The binder, an antibody Fv, covers a largely helical surface on an archaeal protein that contains an RNA polymerase sigma factor 70 region 4 type 2 domain. This surface mixes charged and aromatic side chains with a short loop. All structures and binding outcomes here are computational predictions, untested by experiment.

Target sequence: MKNNKKKEEYISIPSHVLKDRTLSVLEALVEYLKEKQNLTYHEISILINRDERNIWTVYSRAKKKRENARKRNKK

Starting design: VH: QVQLVESGGGLVQPGGSLRLSCAASGFTFSNGPMSWVRQAPGKGLEWVSAILGNLGLTYYADSVKGRFTISRDNSKNTLYLQMNSLRAEDTAVYYCARLVEGKGPQVYFYVWGQGTLVTVSS VL: QSALTQPASVSGSPGQSITISCTGTSSDVGSYSYVSWYQQHPGKAPKLMIYGDSNRPSGVSNRFSGSKSGNTASLTISGLQAGDEADYYCSSYVSGEIRYVFGTGTKVEIK

This is the structural model for those sequences.
Amino acid sequence: MKNNKKKEEYISIPSHVLKDRTLSVLEALVEYLKEKQNLTYHEISILINRDERNIWTVYSRAKKKRENARKRNKK
Amino acid sequence: QVQLVESGGGLVQPGGSLRLSCAASGFTFSNGPMSWVRQAPGKGLEWVSAILGNLGLTYYADSVKGRFTISRDNSKNTLYLQMNSLRAEDTAVYYCARLVEGKGPQVYFYVWGQGTLVTVSS
Amino acid sequence: QSALTQPASVSGSPGQSITISCTGTSSDVGSYSYVSWYQQHPGKAPKLMIYGDSNRPSGVSNRFSGSKSGNTASLTISGLQAGDEADYYCSSYVSGEIRYVFGTGTKVEIK
Repeated sequence: MKNNKKKEEYISIPSHVLKDRTLSVLEALVEYLKEKQNLTYHEISILINRDERNIWTVYSRAKKKRENARKRNKK
Repeated sequence: QVQLVESGGGLVQPGGSLRLSCAASGFTFSNGPMSWVRQAPGKGLEWVSAILGNLGLTYYADSVKGRFTISRDNSKNTLYLQMNSLRAEDTAVYYCARLVEGKGPQVYFYVWGQGTLVTVSS
Repeated sequence: QSALTQPASVSGSPGQSITISCTGTSSDVGSYSYVSWYQQHPGKAPKLMIYGDSNRPSGVSNRFSGSKSGNTASLTISGLQAGDEADYYCSSYVSGEIRYVFGTGTKVEIK
């Protein structure tokens, strides 16, 4: 099935998203697109031309890194 | 309390046009993925079209591509299906459905409307 | 558009277990995709029973279970009851192509 896109595929990314050194650049980007833009894994895959299963793995790593950083700060 | 209500079905001649509406309530529409699924009398379910997320990407089954257009109006919490060049084989109950992304890259039909009947005959 | 293959009907006695198969390919049922299952009573809209191959949504009886092996997904209904008489459809999302397919449907009959 071929899909026709009529609207711009442009999304602005605030530069502060990349300031967090806990995450890789790709992890920070995917986290932002998933959480702040509410995109599905497939939409992110189209937007940044990466396989949607890779996007899922990247996001899972970001969430784990956030959880681990939170535990360190509590102690 | 999530509800989907379809409307706009009816009798139409081959080659005609019809616009279906799906009014959503009990949740903020806010670019969540939505779909149309149809069922011919006495037959199985057939996926028709989907509109995804904030990007508004649209997808169609081969059987309707070029003739049907899915769209939404978030200010009215309403999904639309514009059906042009209708054929007898388009006769079906048309359901709208809310899609949900599960764990990982999966999408499934979480909430369904009760359907609206479209009959294409001369 | 190809449909996933399901038996036309499956029957069982009250209290028995039955299994409905859903067969496709590696790209729509296999390891690269996820299967969901829907119950439809006559004249009613479909209802989600299983998603992600084996997960039950809240409010669905634990008598319904899903599994997948190779290119075949299965829905098992244990402790069959009269209210389980309905049509059952599997569905998948084809990986890499935003394309959704349904199975041919299975009528469950209680004898």

Residues are numbered sequentially along each chain, not by an antibody convention. At the start, heavy-chain CDR-H2 lies against target Q37, L39, E43 and I46, while CDR-H3 spans target K34, T40, Y41, E52 and W56. The light chain meets target H42, E52 and R53.

The first candidate combines heavy-chain G53A, at a CDR-H2 glycine whose backbone hydrogen-bonds to target E43, with light-chain E97Q, at a CDR-L3 residue with no stable contact. Predicted affinity improves, and this becomes the best design so far. The pose shifts, heavy-chain A53 rests against target N38, and the light-chain Q97 backbone bonds to target H42. Either new contact could contribute.

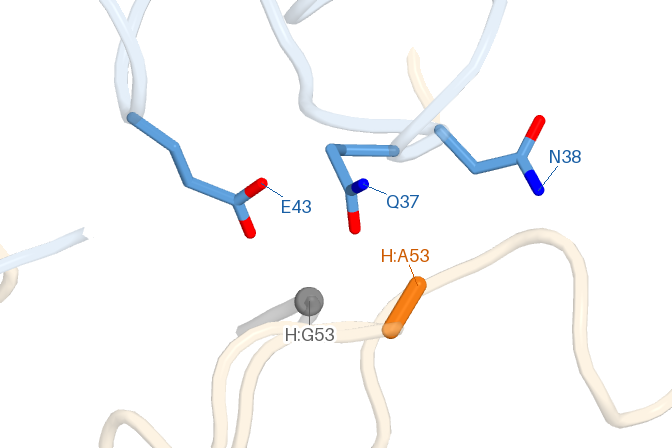
Heavy-chain G53A beside target Q37, N38 and E43, with the old side chain gray, the new one orange and target residues blue. Dashes in these pictures mark polar contacts in a single prediction; the text follows the consensus of the predictions, so the two can differ.

Heavy-chain N31P alters a CDR-H1 residue that grazes target N38, and heavy-chain P105E replaces a CDR-H3 proline lying against target Y41, E52, R53 and W56. This form is predicted to perform far worse than the best design so far. No reliable pose emerges. Placing a flexible, charged side chain against an aromatic patch is a plausible cause, although the new proline may also distort CDR-H1.

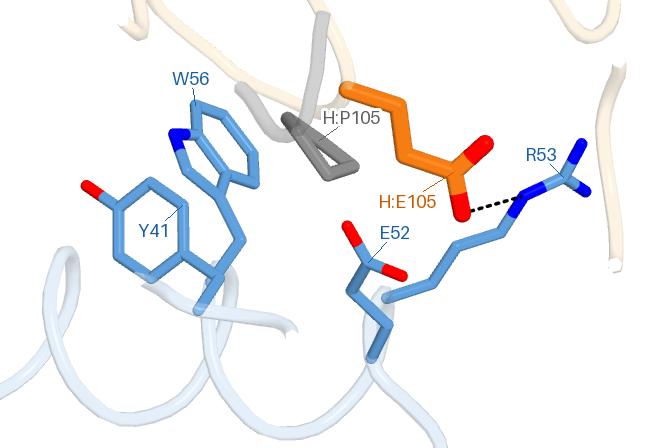
Heavy-chain P105E with target Y41, E52, R53 and W56.

The next candidate carries heavy-chain L57V and E101A with light-chain Y93I. Heavy-chain L57 touches target L47, while heavy-chain E101 forms a salt bridge with target K34, lies against T40 and Y41, and bonds to the Y41 backbone. Light-chain Y93 contacts target H42 and hydrogen-bonds to E52. The modelled hold is far looser, with no dependable pose. Alanine and isoleucine cannot make these polar side-chain interactions, which may explain the loss.

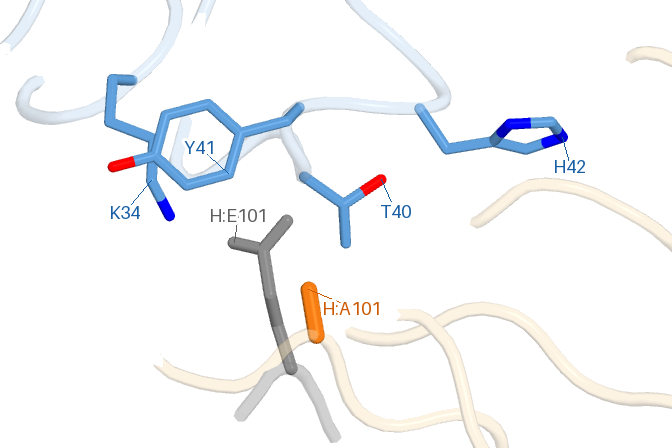
Heavy-chain E101A with target K34, T40, Y41 and H42.

Heavy-chain E101D shortens the partner of target K34, heavy-chain P105E again replaces the proline at target Y41 and W56, and light-chain Q97E alters the residue bonded to target H42. Predicted affinity is severely compromised. Heavy-chain D101 and light-chain E97 preserve the earlier contacts, but heavy-chain E105 brings a negative charge close to target E52. Repulsion and the loss of proline's rigidity probably contribute, despite added contacts with target E9 and T40.

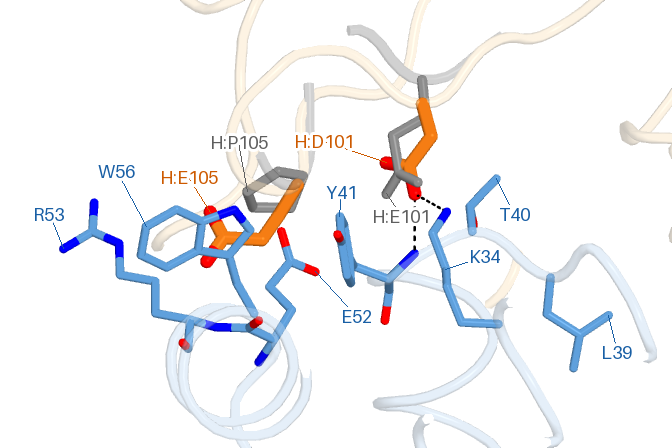
Heavy-chain E101D and P105E with target K34, Y41, E52 and W56.

Heavy-chain S30N, at a residue skimming target N38, accompanies light-chain Y32E and I98P, which replace side chains resting on target R53 and on E43 and I46, respectively. This form is predicted to outperform the best design so far and takes its place. In a shifted pose, light-chain P98 and heavy-chain L52 meet target H42, while heavy-chain A53 gains contact with target L39 and a backbone bond to E43. Heavy-chain N30 and light-chain E32 make only marginal contact, so better seating of the loops is the likelier explanation.

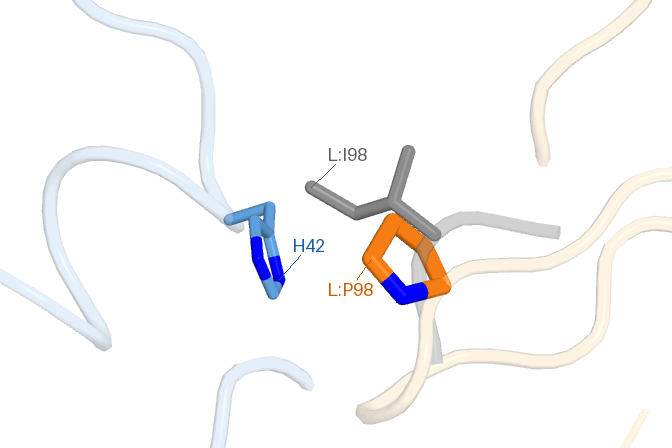
Light-chain I98P near target H42, with the old binder laid onto the new pose.

Heavy-chain L52Y, A53M and Y59W enlarge CDR-H2, where L52 touches target H42 and E43, A53 meets target N38, L39 and E43, and Y59 hydrogen-bonds to target H42. The computed hold loosens, and the candidate is dropped. Heavy-chain Y52 adds contact with target T40, but heavy-chain M53 only brushes target E43, and heavy-chain W59 loses the hydrogen bond. Heavy-chain N54 also leaves target Q37, suggesting that the extra bulk displaces the loop.

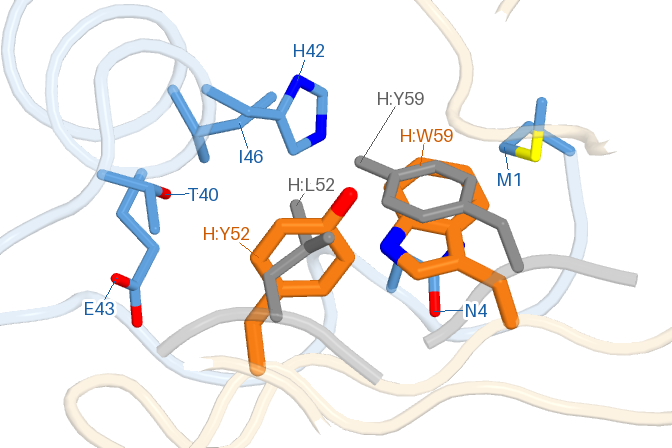
Heavy-chain L52Y and Y59W with target T40, H42, E43 and I46.

Heavy-chain N54S shortens a residue that contacts and hydrogen-bonds to target Q37 and N38. It comes with light-chain R99K and Y100F, both at positions without persistent contact. Predicted affinity is essentially unaltered, and the candidate is not adopted. Heavy-chain S54 still bonds to the backbone of both target residues, so a small hydroxyl appears able to stand in for the amide. The light-chain replacements make no lasting contact either.

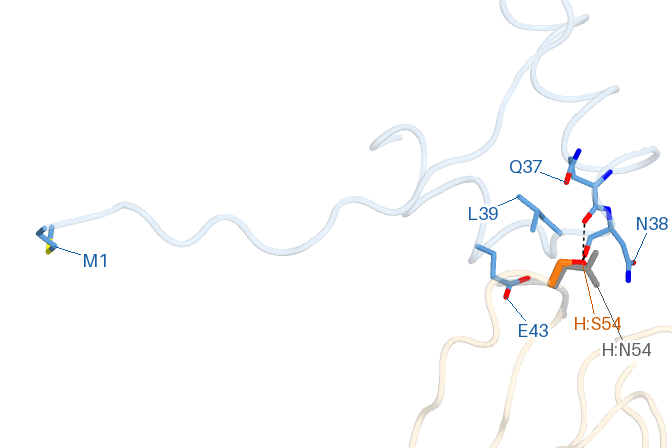
Heavy-chain N54S with target Q37, N38 and L39.

Heavy-chain N54S, at the target Q37–N38 site, is next combined with heavy-chain Q106S, at a residue without steady contact, and light-chain Q97E, at one that grazes target H42. This form is predicted to perform better and becomes the best design so far, restoring the original light-chain E97. Heavy-chain S54 bonds as in the preceding candidate, and neither other new residue holds a contact. The contacts do not explain the gain.

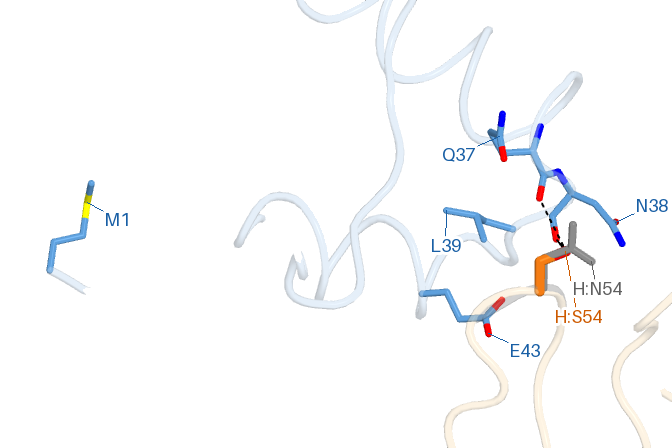
Heavy-chain N54S beside target Q37, N38, L39 and E43.

Heavy-chain Y59T removes the ring and hydroxyl that engage target H42, and heavy-chain E101S removes the carboxylate paired with target K34. The predicted hold is much looser, and no credible pose is found. Both replacements are polar, but they are probably too short to reach the same partners, and serine offers no charge to pair with lysine.

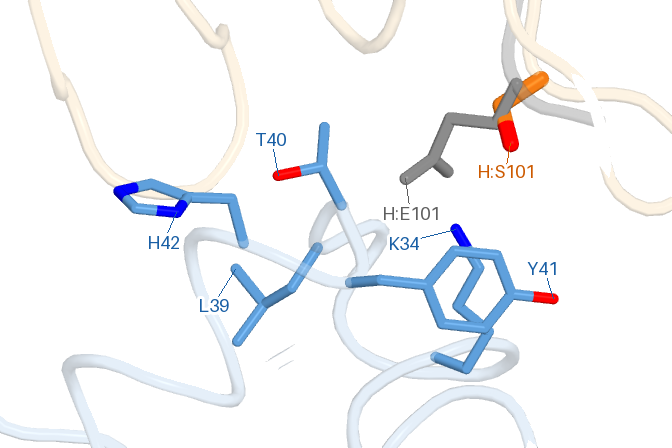
Heavy-chain E101S with target K34, T40 and Y41, the variant laid onto the earlier design's pose.

Another candidate makes heavy-chain E101L at the salt bridge to target K34, heavy-chain P105R at the target Y41–W56 patch, and light-chain G96L at a glycine whose backbone bonds to target E52. Expected affinity is badly compromised, and the complex has no trustworthy pose. Leucine cannot replace the salt bridge, and the other substitutions may crowd the surface around target E52.

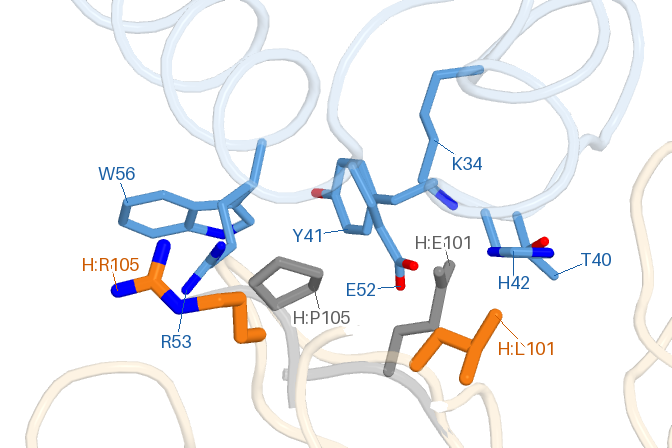
Heavy-chain P105R and E101L with target K34, Y41, E52 and W56, the variant laid onto the earlier design's pose.

Heavy-chain G56S alters a glycine whose backbone bonds to target E43, while heavy-chain P105R replaces the proline against target Y41, E52, R53 and W56. This form is predicted to fall far below the best design so far. The pose moves, heavy-chain S56 loses the bond, and heavy-chain R105 retains only target R53 and W56. Heavy-chain E101 also approaches the like-charged target E52. Since acidic and basic replacements both accompany losses, proline's shape may matter more than the sign of the charge.

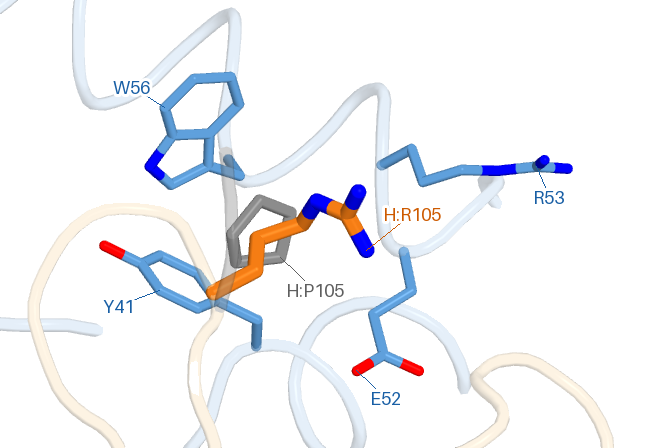
Heavy-chain P105R with target Y41, E52, R53 and W56.

Heavy-chain L55H replaces a leucine against target L39 and E43, heavy-chain P105D replaces the proline at the aromatic patch, and light-chain Y93L removes a hydrogen bond to target E52. The modelled hold is far looser, with no convincing pose. Two nonpolar contact residues become polar while a hydroxyl is lost, and any of these could be responsible.

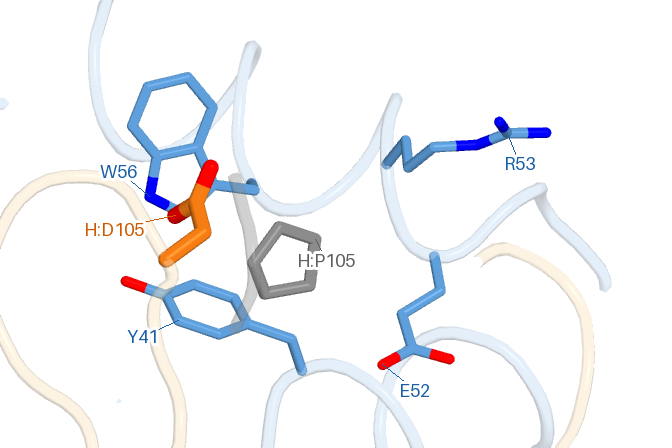
Heavy-chain P105D with target Y41, E52, R53 and W56, the variant laid onto the earlier design's pose.

Heavy-chain S54I, E101D and G104Y alter, respectively, the serine bonded to target Q37 and N38, the partner of target K34, and a glycine skimming target R53 and W56. Predicted affinity drops sharply. In a shifted pose, heavy-chain D101 keeps the salt bridge, but heavy-chain I54 loses the serine's bonds and heavy-chain Y104 only brushes target Y41. Neighbouring CDR-H2 contacts with target L39 and E43 also disappear, suggesting that the bulkier residues unseat the loops.

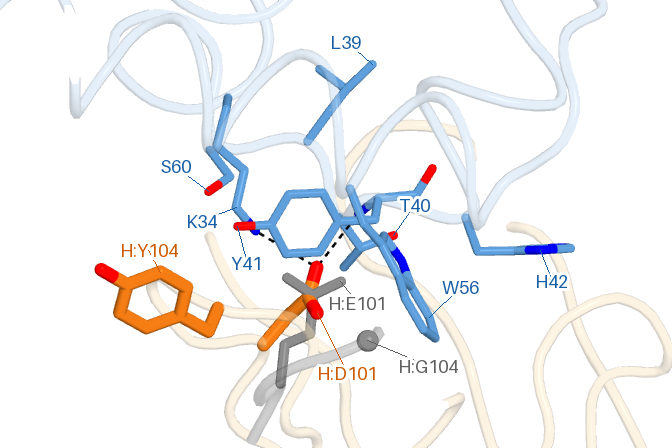
Heavy-chain E101D and G104Y with target K34, T40, Y41 and W56.

Heavy-chain N30Q lengthens a residue grazing target N38, and heavy-chain K103F replaces a lysine against target W56. Light-chain E32D shortens a glutamate that by now forms a salt bridge with target R53. This form is predicted to perform worse than the best design so far. All of these contacts persist, including the salt bridge, so they offer no clear reason for the decline.

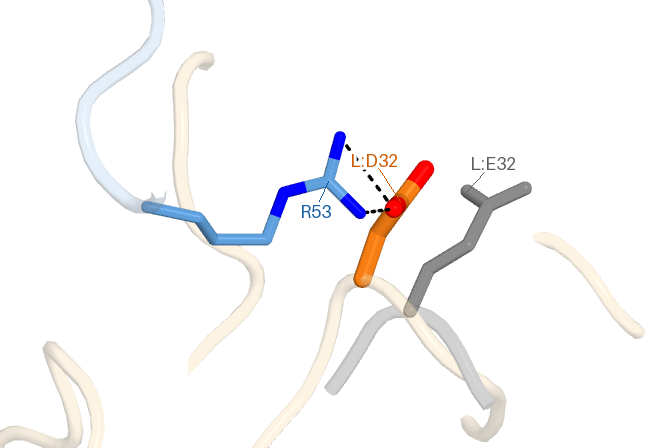
Light-chain E32D with target R53, the old binder laid onto the new pose.

Heavy-chain A53Y, S54Q and K103M replace residues that meet target L39 and E43, Q37 and N38, and W56, respectively. The computed hold is much looser. Heavy-chain Y53 and M103 scarcely reach the target, and heavy-chain Q54 keeps a bond to target Q37 but none to N38. Heavy-chain G56 and L57 also lose target E43. As with methionine earlier, a large side chain at heavy-chain position 53 seems to fit poorly.

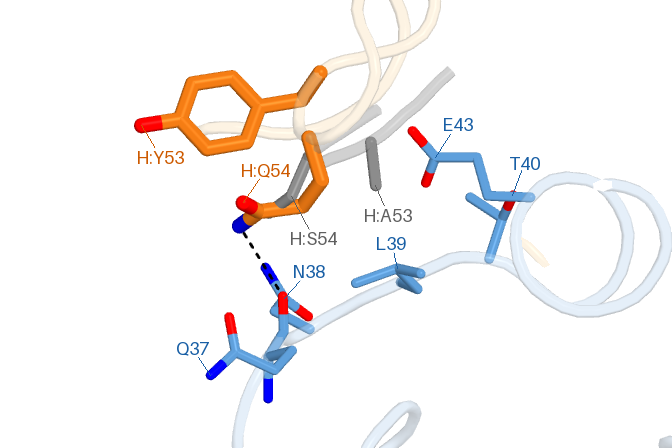
Heavy-chain S54Q and A53Y with target Q37, N38, L39 and E43.

Heavy-chain L57Y enlarges a residue lying on target E43 and I46, and heavy-chain G104L adds a side chain beside target R53 and W56. Predicted affinity is heavily compromised. Heavy-chain Y57 keeps its partners and heavy-chain L104 meets target W56, but heavy-chain S54 loses its bonds to target N38, and heavy-chain E101 nears the negative target E52. The added bulk apparently makes local contact at the expense of the wider fit.

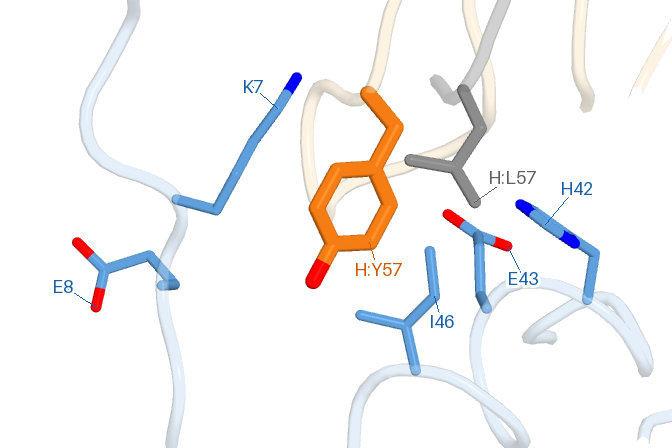
Heavy-chain L57Y with target H42, E43 and I46.

Heavy-chain S54V removes the hydroxyl at target Q37 and N38, while heavy-chain G56K and light-chain G96S replace glycines whose backbones bond to target E43 and E52, respectively. This form is predicted to trail the best design so far. Light-chain S96 keeps its bond, but heavy-chain V54 trades the serine's bonds for target L39 and E43, and heavy-chain K56 only grazes target E43 despite its opposite charge. The CDR-H2 turn may depend on glycine's conformational freedom.

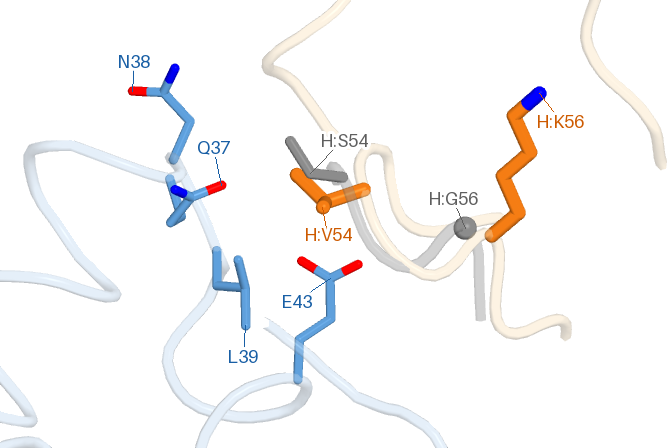
Heavy-chain S54V and G56K with target Q37, N38, L39 and E43.

Heavy-chain G104Y and light-chain G96L replace the glycine skimming target R53 and W56 and the one bonded to target E52. The predicted hold is far looser. Heavy-chain Y104 lies against target E52, R53 and W56, but light-chain L96 loses the backbone bond. Light-chain Y93 and S95 no longer pack against target E52, and heavy-chain P105 leaves target Y41. Crowding where the two chains converge is a likely cause.

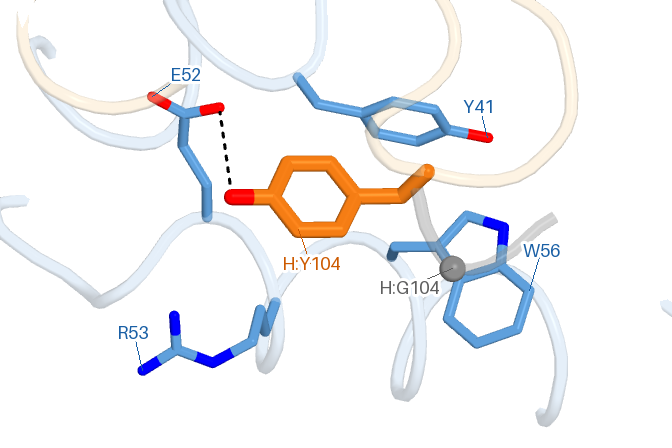
Heavy-chain G104Y with target Y41, E52, R53 and W56.

The best design overall is the eighth candidate, which carries heavy-chain S30N, G53A, N54S and Q106S with light-chain Y32E and I98P. It is predicted to bind far better than the start, with a confidently modelled interface.

Final design: VH: QVQLVESGGGLVQPGGSLRLSCAASGFTFNNGPMSWVRQAPGKGLEWVSAILASLGLTYYADSVKGRFTISRDNSKNTLYLQMNSLRAEDTAVYYCARLVEGKGPSVYFYVWGQGTLVTVSS VL: QSALTQPASVSGSPGQSITISCTGTSSDVGSESYVSWYQQHPGKAPKLMIYGDSNRPSGVSNRFSGSKSGNTASLTISGLQAGDEADYYCSSYVSGEPRYVFGTGTKVEIK

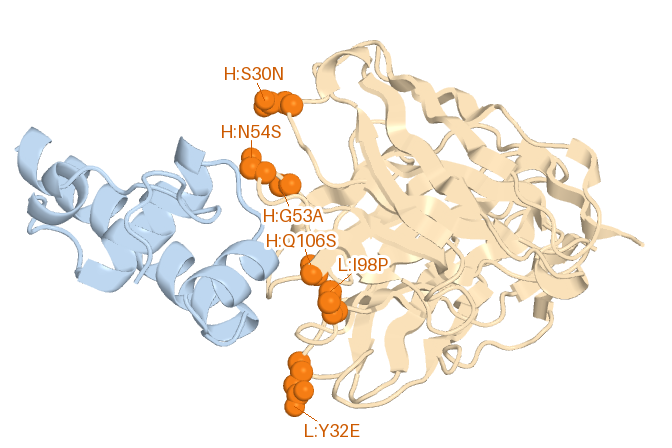
The whole final complex, with the target pale blue, the binder pale orange and side chains that differ from the start as orange spheres.

Because substitutions are always tested together, the preferences at individual positions remain inferences. The predictions favor an acidic residue at heavy-chain 101, best supported as glutamate, to pair with target K34 and bond to the Y41 backbone. They also favor a compact, rigid proline at heavy-chain 105 against target Y41, E52, R53 and W56, with lysine at heavy-chain 103 alongside target W56.

Along target Q37 to I46, the favored CDR-H2 has alanine at heavy-chain 53, serine or asparagine at 54, glycine at 56, and leucines at 52, 55 and 57. This arrangement offers backbone hydrogen bonds to target E43 and nonpolar contact with L39 and I46. Target H42 is met by heavy-chain Y59 and light-chain P98, target E52 by the light-chain Y93 hydroxyl and G96 backbone, and target R53 by light-chain E32.

The predictions disfavor charged residues at heavy-chain 105, neutral ones at 101, and removal of the hydrogen-bonding tyrosines. They also disfavor bulky side chains at heavy-chain 53, 54, 56 and 104 or light-chain 96, where small residues appear to let the loops sit close against the target.